Designing an antibody Fv against the KH domain of uS3

The surface covered by this binder lay on the KH type-2 domain of small ribosomal subunit protein uS3 from Pseudomonas aeruginosa. It comprised an exposed strand edge flanked by polar and charged side chains, a hydrophobic patch between that strand and the neighboring helices, and a lysine-bearing loop. All structures and binding effects described here were predicted by computation, and none was measured.

Target sequence: VREYLQDKLKSASVSRIDIHRPAQTARITIHTARPGIVIGKKGEDVEKLRQDLTKQMGVPVHINIEEIR

Starting Fv: VH: QVQLVESGGGVVRPGRSLRLSCAASGFTFLVHGMNWVRQAPGKGLEWVAYISYDGSEKYYRDSVKGRFTISRDDSKNTLYLQMNSLRTEDTAVYYCARSGPWTVRRRGAIIPLGVWGLGTTVTVSS VL: DIVMTQSPLSLSVTPGEPASISCRSSQSLLLDKAVSFLDWYLQKPGHSPQLLIYLVSNRASGVPDRFSGSGSGTEYTLKISRVEAEDVGVYYCMQGLQIPATFGQGTKLEIK

Modelled complex:
Amino acid sequence: VREYLQDKLKSASVSRIDIHRPAQTARITIHTARPGIVIGKKGEDVEKLRQDLTKQMGVPVHINIEEIR
Amino acid sequence: QVQLVESGGGVVRPGRSLRLSCAASGFTFLVHGMNWVRQAPGKGLEWVAYISYDGSEKYYRDSVKGRFTISRDDSKNTLYLQMNSLRTEDTAVYYCARSGPWTVRRRGAIIPLGVWGLGTTVTVSS
Amino acid sequence: DIVMTQSPLSLSVTPGEPASISCRSSQSLLLDKAVSFLDWYLQKPGHSPQLLIYLVSNRASGVPDRFSGSGSGTEYTLKISRVEAEDVGVYYCMQGLQIPATFGQGTKLEIK
Repeated sequence: VREYLQDKLKSASVSRIDIHRPAQTARITIHTARPGIVIGKKGEDVEKLRQDLTKQMGVPVHINIEEIR
Repeated sequence: QVQLVESGGGVVRPGRSLRLSCAASGFTFLVHGMNWVRQAPGKGLEWVAYISYDGSEKYYRDSVKGRFTISRDDSKNTLYLQMNSLRTEDTAVYYCARSGPWTVRRRGAIIPLGVWGLGTTVTVSS
Repeated sequence: DIVMTQSPLSLSVTPGEPASISCRSSQSLLLDKAVSFLDWYLQKPGHSPQLLIYLVSNRASGVPDRFSGSGSGTEYTLKISRVEAEDVGVYYCMQGLQIPATFGQGTKLEIK
């Protein structure tokens, strides 16, 4: 999962990825200098990422994008 | 079947309290931020409050800050709005609305309000 | 607060004809030159609001392709290519970039 995210987010200035799996769900926190790039122009990038992670992890996924300086 | 059902509205005098509930079903409540949106009679939509998916962030419109408290009970799949010190300008239909399963930690970056309840009516009159 | 201003506030349209609603924001809704936080909602008479378009141009599930959205920065447009009777109601734009989230005043669409 972490390697997948690192590969997909190479261009988005990501400094850290936190993964937490509470209560049959997954919480992915992406720390980035450019949250708009992670989201993508029509929000397609973040939604595709969430759908792919849901398949890989087998549980509902929430993606939290945290802006850094 | 994704569904949101509000309850707890009523007619009260100014200065009193009401607690609204929103029962959620048909989706994984834990991965969604939740909102309250209100509509005064004959008026437009007005966002009231937001609670993040994990409950760690709560935001309010200024006119209700300090009087209203948003909360969630994930074990009951229920969203709440505690409304204290009610004023006549709080008279509205109150809707709960579900945000999508991703957020940005920028105040109010909430996308989209894709599921709405039927609304519950709050009337504050003397 | 980001003020959302809709134009027109009322529209009367012959069935089968196009309609256009504009929404202007007091500040840019564009994040990182990449994505604008602008959604459109429809409230049909007697009903709760429903999502039509999110993030400028994405149609929500079940929304006909005669609805389209465009714009960037501070100016956004909702278009209906051929208005149908079921499209009657009040249309709202909303920004989700900053707290408080804010709606436009609404545009009432009626059939001639």

HC and LC mark the binder's heavy and light chains, numbered sequentially along each. At the start, the third HC loop paired its backbone with target I63 and I65, while the LC covered the region from target R34 to K42. This design served as the first lead.

Round 1 changed N to E at LC position 58, where the asparagine had rested against target K42 and hydrogen-bonded to its backbone. Predicted affinity, with the current lead as reference, was maintained, and the mutation was not kept. The glutamate still touched K42 but lost the hydrogen bond and formed no salt bridge. Merely placing an acid beside a lysine was apparently not enough.

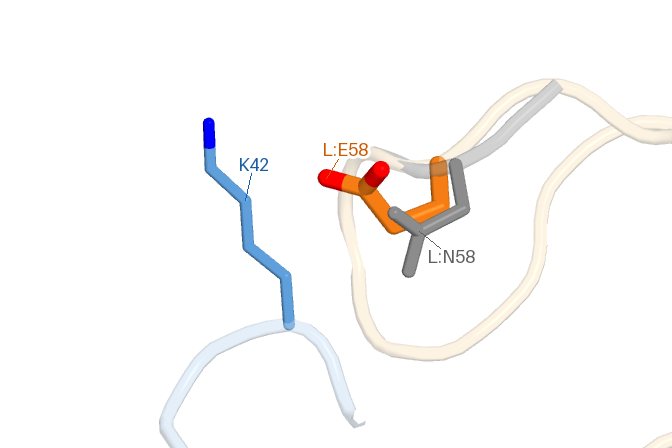
N to E at LC position 58 beside target K42, with the old side chain gray, the new one orange and the target blue. The close-ups each come from a single predicted structure, whose polar contacts are dashed; only those that persist from model to model count as bonds in the text.

Round 2 combined V to L at HC position 104, which had touched target I65, with A to G at HC position 109, which had no lasting contact. With both introduced, the computed verdict was no change, and the lead stood. The longer leucine reached target P35 as well as I65, while the glycine stayed out of the interface. The extra contact may have been too small to matter.

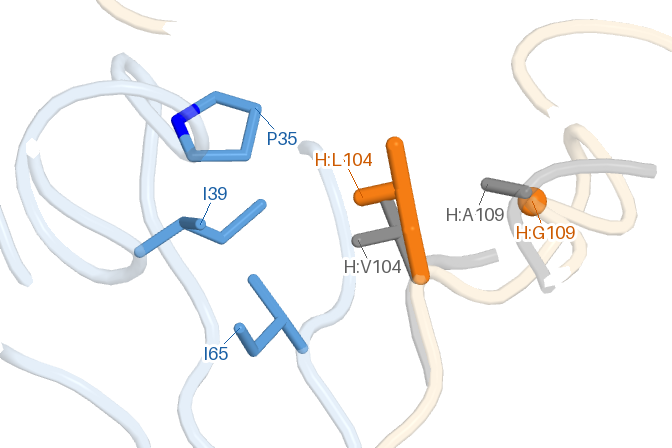
V to L at HC position 104 and A to G at HC position 109, with target P35, I39 and I65.

Round 3 paired R to Q at HC position 105 with N to E at LC position 58, next to target K42. The arginine had made a salt bridge with target E66 and a backbone hydrogen bond with I65. The predicted effect was a slight impairment, so both were dropped. The glutamine kept the backbone bond and hydrogen-bonded to target N64. Since the LC mutation alone had been neutral, the lost salt bridge was the likelier cause.

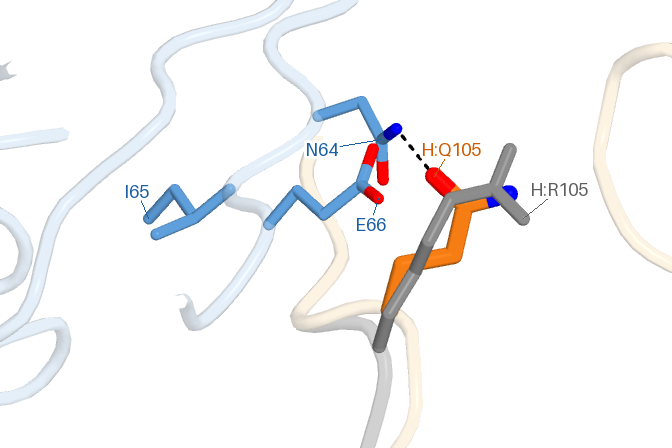
R to Q at HC position 105, with target N64, I65 and E66.

In round 4 the binder was changed by W to F at HC position 102 and V to N at LC position 35. The tryptophan had lain against target I39, V46 and I63, and the valine against I39 and K41. What followed was a large predicted impairment, and neither was kept. The phenylalanine met the same residues with a smaller ring, while the asparagine bonded to the target backbone at G36, G40 and K42. Reduced hydrophobic burial or a polar group beside I39 could each have been responsible.

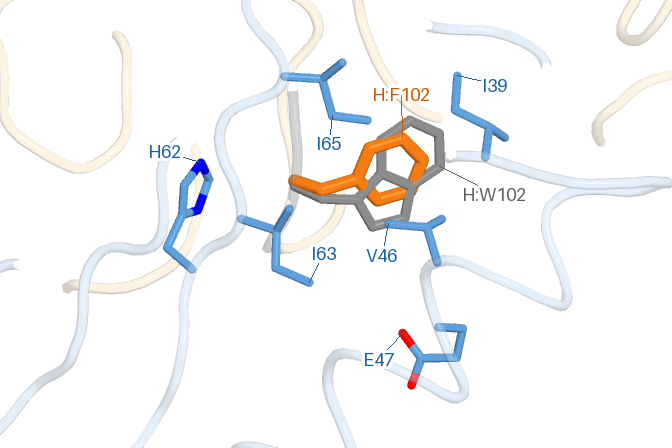
W to F at HC position 102, with target residues including I39, V46 and I63.

Round 5 introduced A to P at LC position 101, which had no regular target partner. This left modelled affinity essentially unchanged, and the alanine stayed. The proline did not engage the target either, which probably explained the indifference.

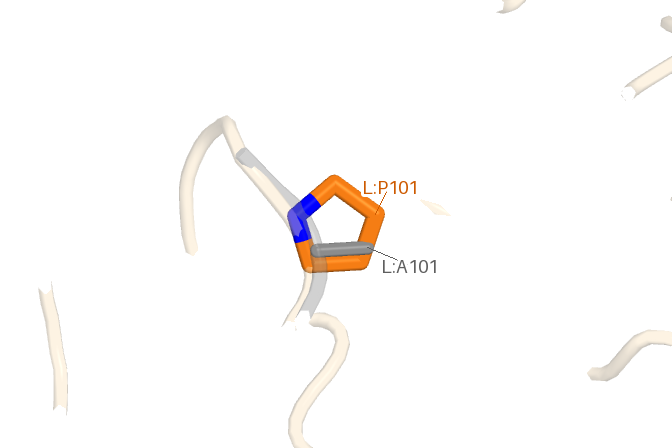
A to P at LC position 101, with no target residue near enough to draw.

Round 6 made V to P at LC position 35 and F to L at LC position 37. Both old residues had touched target I39, and the valine also K41. Predicted affinity decreased slightly against the current lead, which was retained. The proline kept the valine's partners and added target G36, but the leucine fell short of I39, and LC L31, D32 and A34 lost contacts with G36. Proline may have reshaped the loop unfavorably.

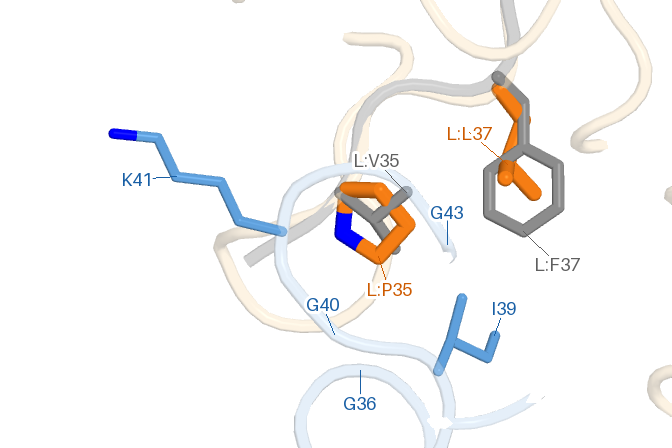
V to P at LC position 35 and F to L at LC position 37, with target G36, I39 and K41.

Round 7 repeated F to L at LC position 37, beside target I39, with P to K at HC position 112, previously without a stable contact. The computed verdict was no change, and neither was adopted. The lysine only grazed target E47, and the leucine again missed I39. This suggested that the phenylalanine's contact was dispensable, and pointed toward the proline in round 6.

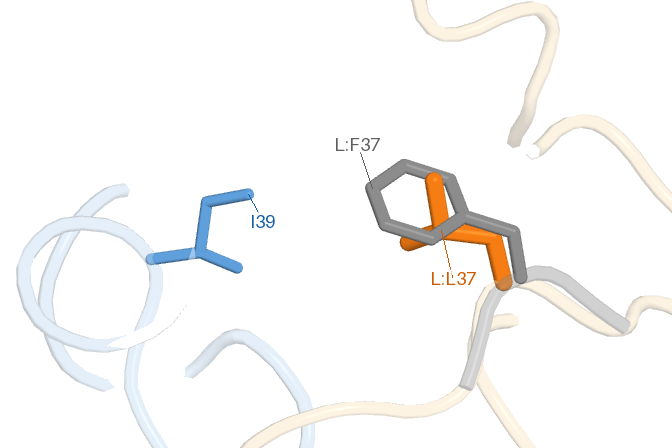
F to L at LC position 37, with target I39.

Round 8 tried N to Y at LC position 58, replacing the hydrogen-bond partner of the target K42 backbone. The prediction was a probable wash, so the asparagine remained. The tyrosine lay against target E44 and D45 and bonded to the E44 backbone, seemingly trading one peripheral contact for an equivalent one.

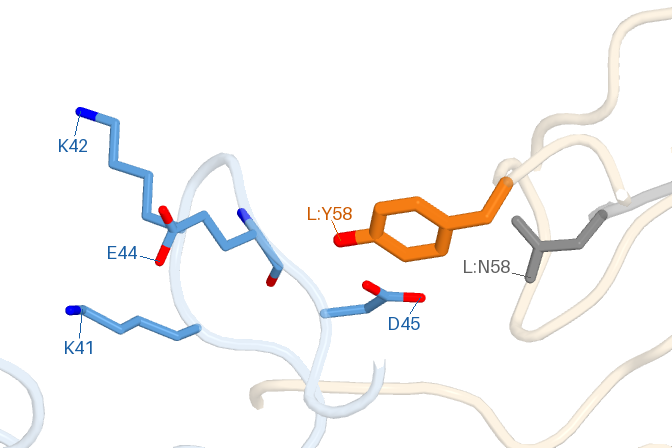
N to Y at LC position 58, with target K42, E44 and D45.

In round 9 the binder received Y to E at HC position 53 and V to L at HC position 104. The tyrosine had leaned on target R27 and H62, and the valine on I65. Enhanced binding was predicted, and this design became the current lead. The glutamate formed a salt bridge with R27 and hydrogen bonds with H62 and N64, while the leucine again added P35. The leucine had brought no evident gain in round 2, so an acid complementing this polar, basic patch was the likelier explanation, although it was never tested alone.

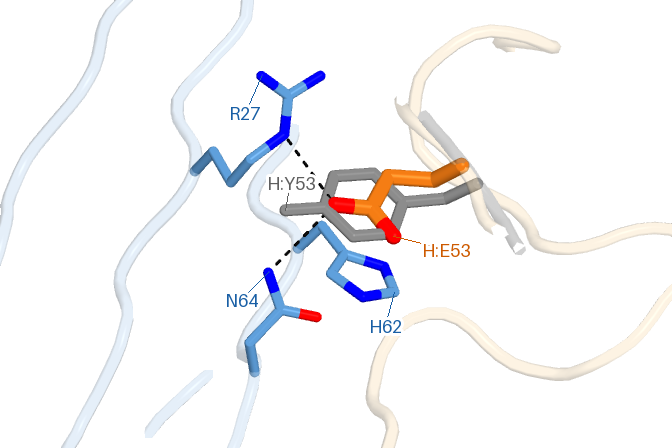
Y to E at HC position 53, with target R27, H62 and N64.

Round 10 introduced D to L at LC position 32, where the aspartate had touched target P35 and G36 and bonded to the G36 backbone. This left expected affinity about the same and was not carried forward. The leucine touched only P35, so nonpolar contact may have offset the lost hydrogen bond.

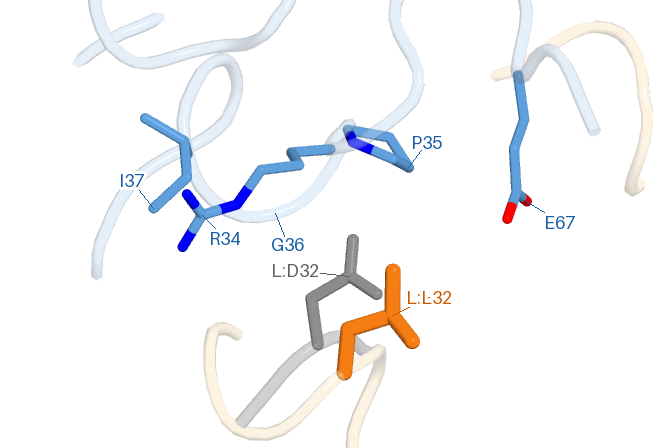
D to L at LC position 32, with target R34, P35 and G36.

Round 11 made P to Q at HC position 101 and V to L at LC position 35. The proline had touched target R50 and bonded through its backbone to H62 and I63, while the valine had touched I39. Predicted affinity increased, and both mutations entered the current lead. The glutamine preserved the proline's contacts and added a hydrogen bond to the target V61 backbone, and the leucine spanned I39 and K42. Firmer anchoring to the strand, fuller hydrophobic cover, or both could have helped.

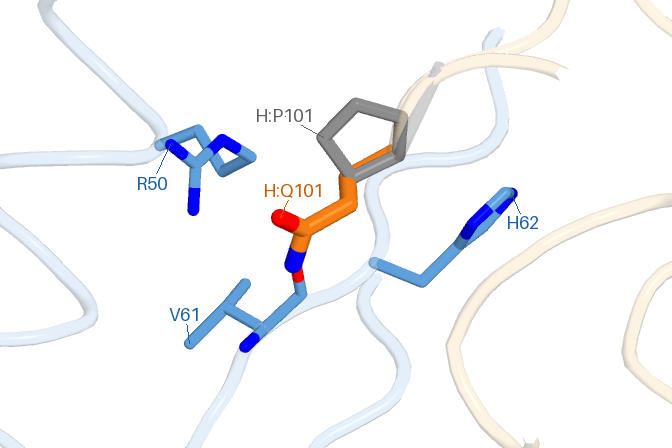
P to Q at HC position 101, with target R50, V61 and H62.

Round 12 made E to Y at HC position 53 and Q to P at HC position 101, restoring the starting residues. The outgoing side chains had bonded to target R27, H62 and N64, and to V61, respectively. The computed verdict was a large impairment, and the lead stood. The tyrosine bonded to N64, but the R27 salt bridge and the V61 bond disappeared. Both new leucines were still present, so the glutamate and glutamine appeared important, though their shares could not be separated.

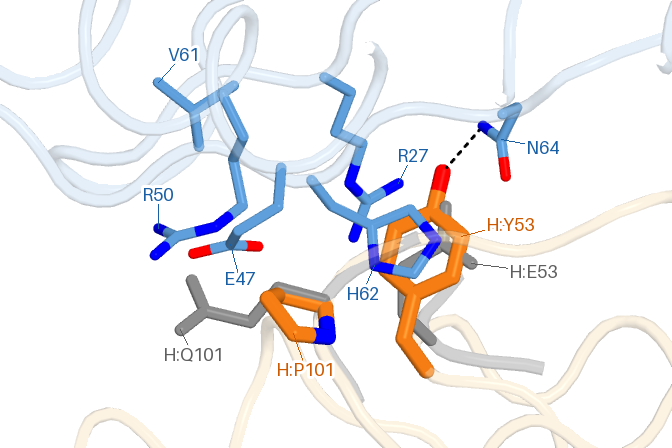
E to Y at HC position 53 and Q to P at HC position 101, with target R27, R50, V61, H62 and N64.

Round 13 tried T to W at HC position 103. The threonine had paired its backbone with target I63 and I65 and hydrogen-bonded to N64. Impairment was predicted, and the mutation was discarded. The tryptophan made the same bonds, so the contacts did not explain the loss. Possibly the small, beta-branched threonine better supported a strand conformation.

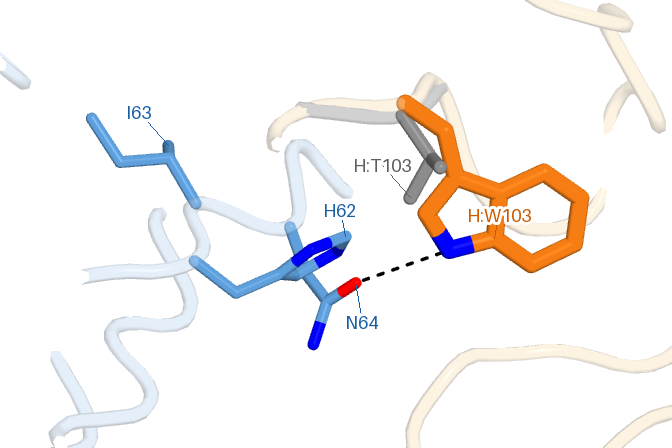
T to W at HC position 103, with target H62, I63 and N64.

In round 14 the binder was changed by A to D at LC position 34, which by then had no persistent target contact. A slight predicted enhancement followed, and the mutation joined the current lead. The aspartate only brushed target K41, so loose electrostatic attraction was a plausible but uncertain reason.

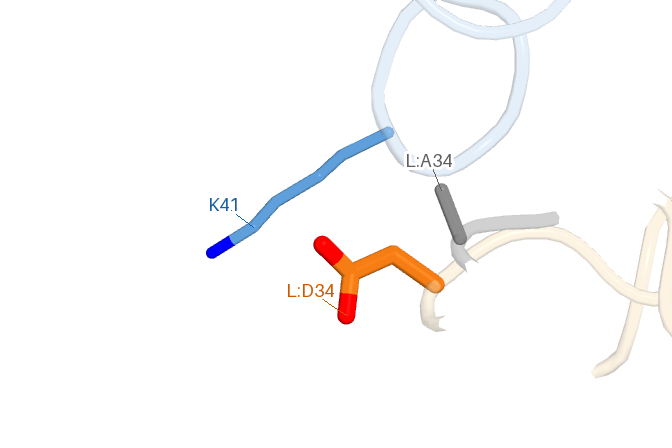
A to D at LC position 34, with target K41.

Round 15 introduced E to D at HC position 53, the partner of target R27, H62 and N64, and Q to F at HC position 101, whose side chain had met R50 and V61. This decreased predicted affinity, and neither was kept. The shorter aspartate held the R27 salt bridge but lost the hydrogen bonds to H62 and N64, and the phenylalanine could not bond to V61. Either loss might have accounted for the decline.

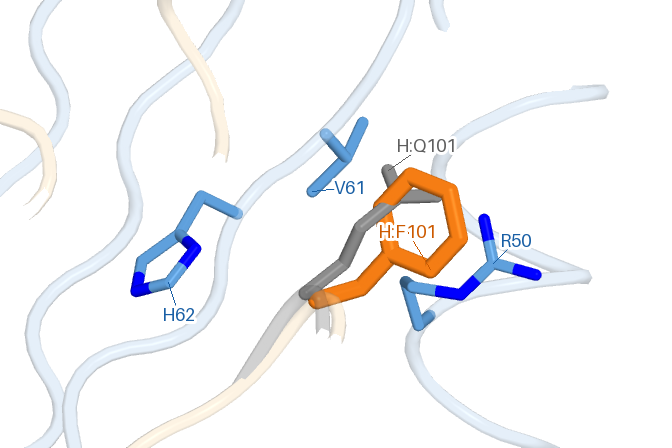
Q to F at HC position 101, with target R50, V61 and H62.

The best design overall came from round 14 and was predicted to bind far better than the start. Its HC carried Y to E at position 53, P to Q at 101 and V to L at 104, and its LC carried A to D at 34 and V to L at 35.

Final Fv: VH: QVQLVESGGGVVRPGRSLRLSCAASGFTFLVHGMNWVRQAPGKGLEWVAYISEDGSEKYYRDSVKGRFTISRDDSKNTLYLQMNSLRTEDTAVYYCARSGQWTLRRRGAIIPLGVWGLGTTVTVSS VL: DIVMTQSPLSLSVTPGEPASISCRSSQSLLLDKDLSFLDWYLQKPGHSPQLLIYLVSNRASGVPDRFSGSGSGTEYTLKISRVEAEDVGVYYCMQGLQIPATFGQGTKLEIK

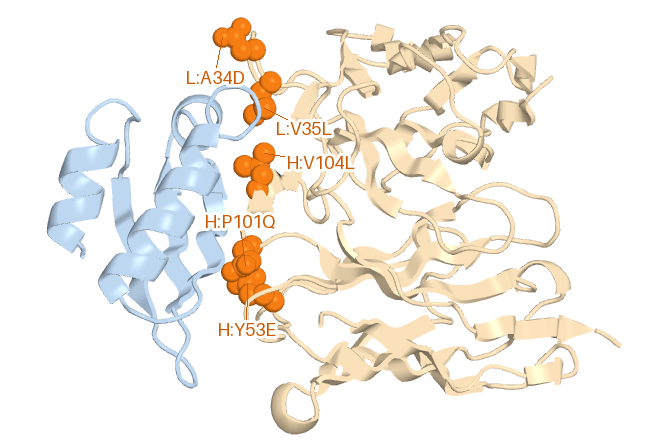
The final complex, with the target pale blue, the binder pale orange and the side chains that differ from the start as orange spheres.

Taken together, the predictions favored an HC loop whose positions 101, 103 and 105 paired with the target strand at I63 and I65. They preferred a side chain able to hydrogen-bond to target V61 at HC 101, a compact threonine at HC 103 and, mildly, an arginine at HC 105 near target E66. The favored designs covered the hydrophobic patch around target I39 with HC W102 and LC L35, and placed at HC 53 an acid long enough to reach target R27, H62 and N64 together. An acid at LC 34 near target K41 added a little, while LC 32 and 58 tolerated the substitutions tried.

The predictions disfavored tryptophan at HC 103. From paired mutations only, they also argued against tyrosine or a shorter acid at HC 53, proline or phenylalanine at HC 101, a smaller ring at HC 102, and asparagine or proline at LC 35.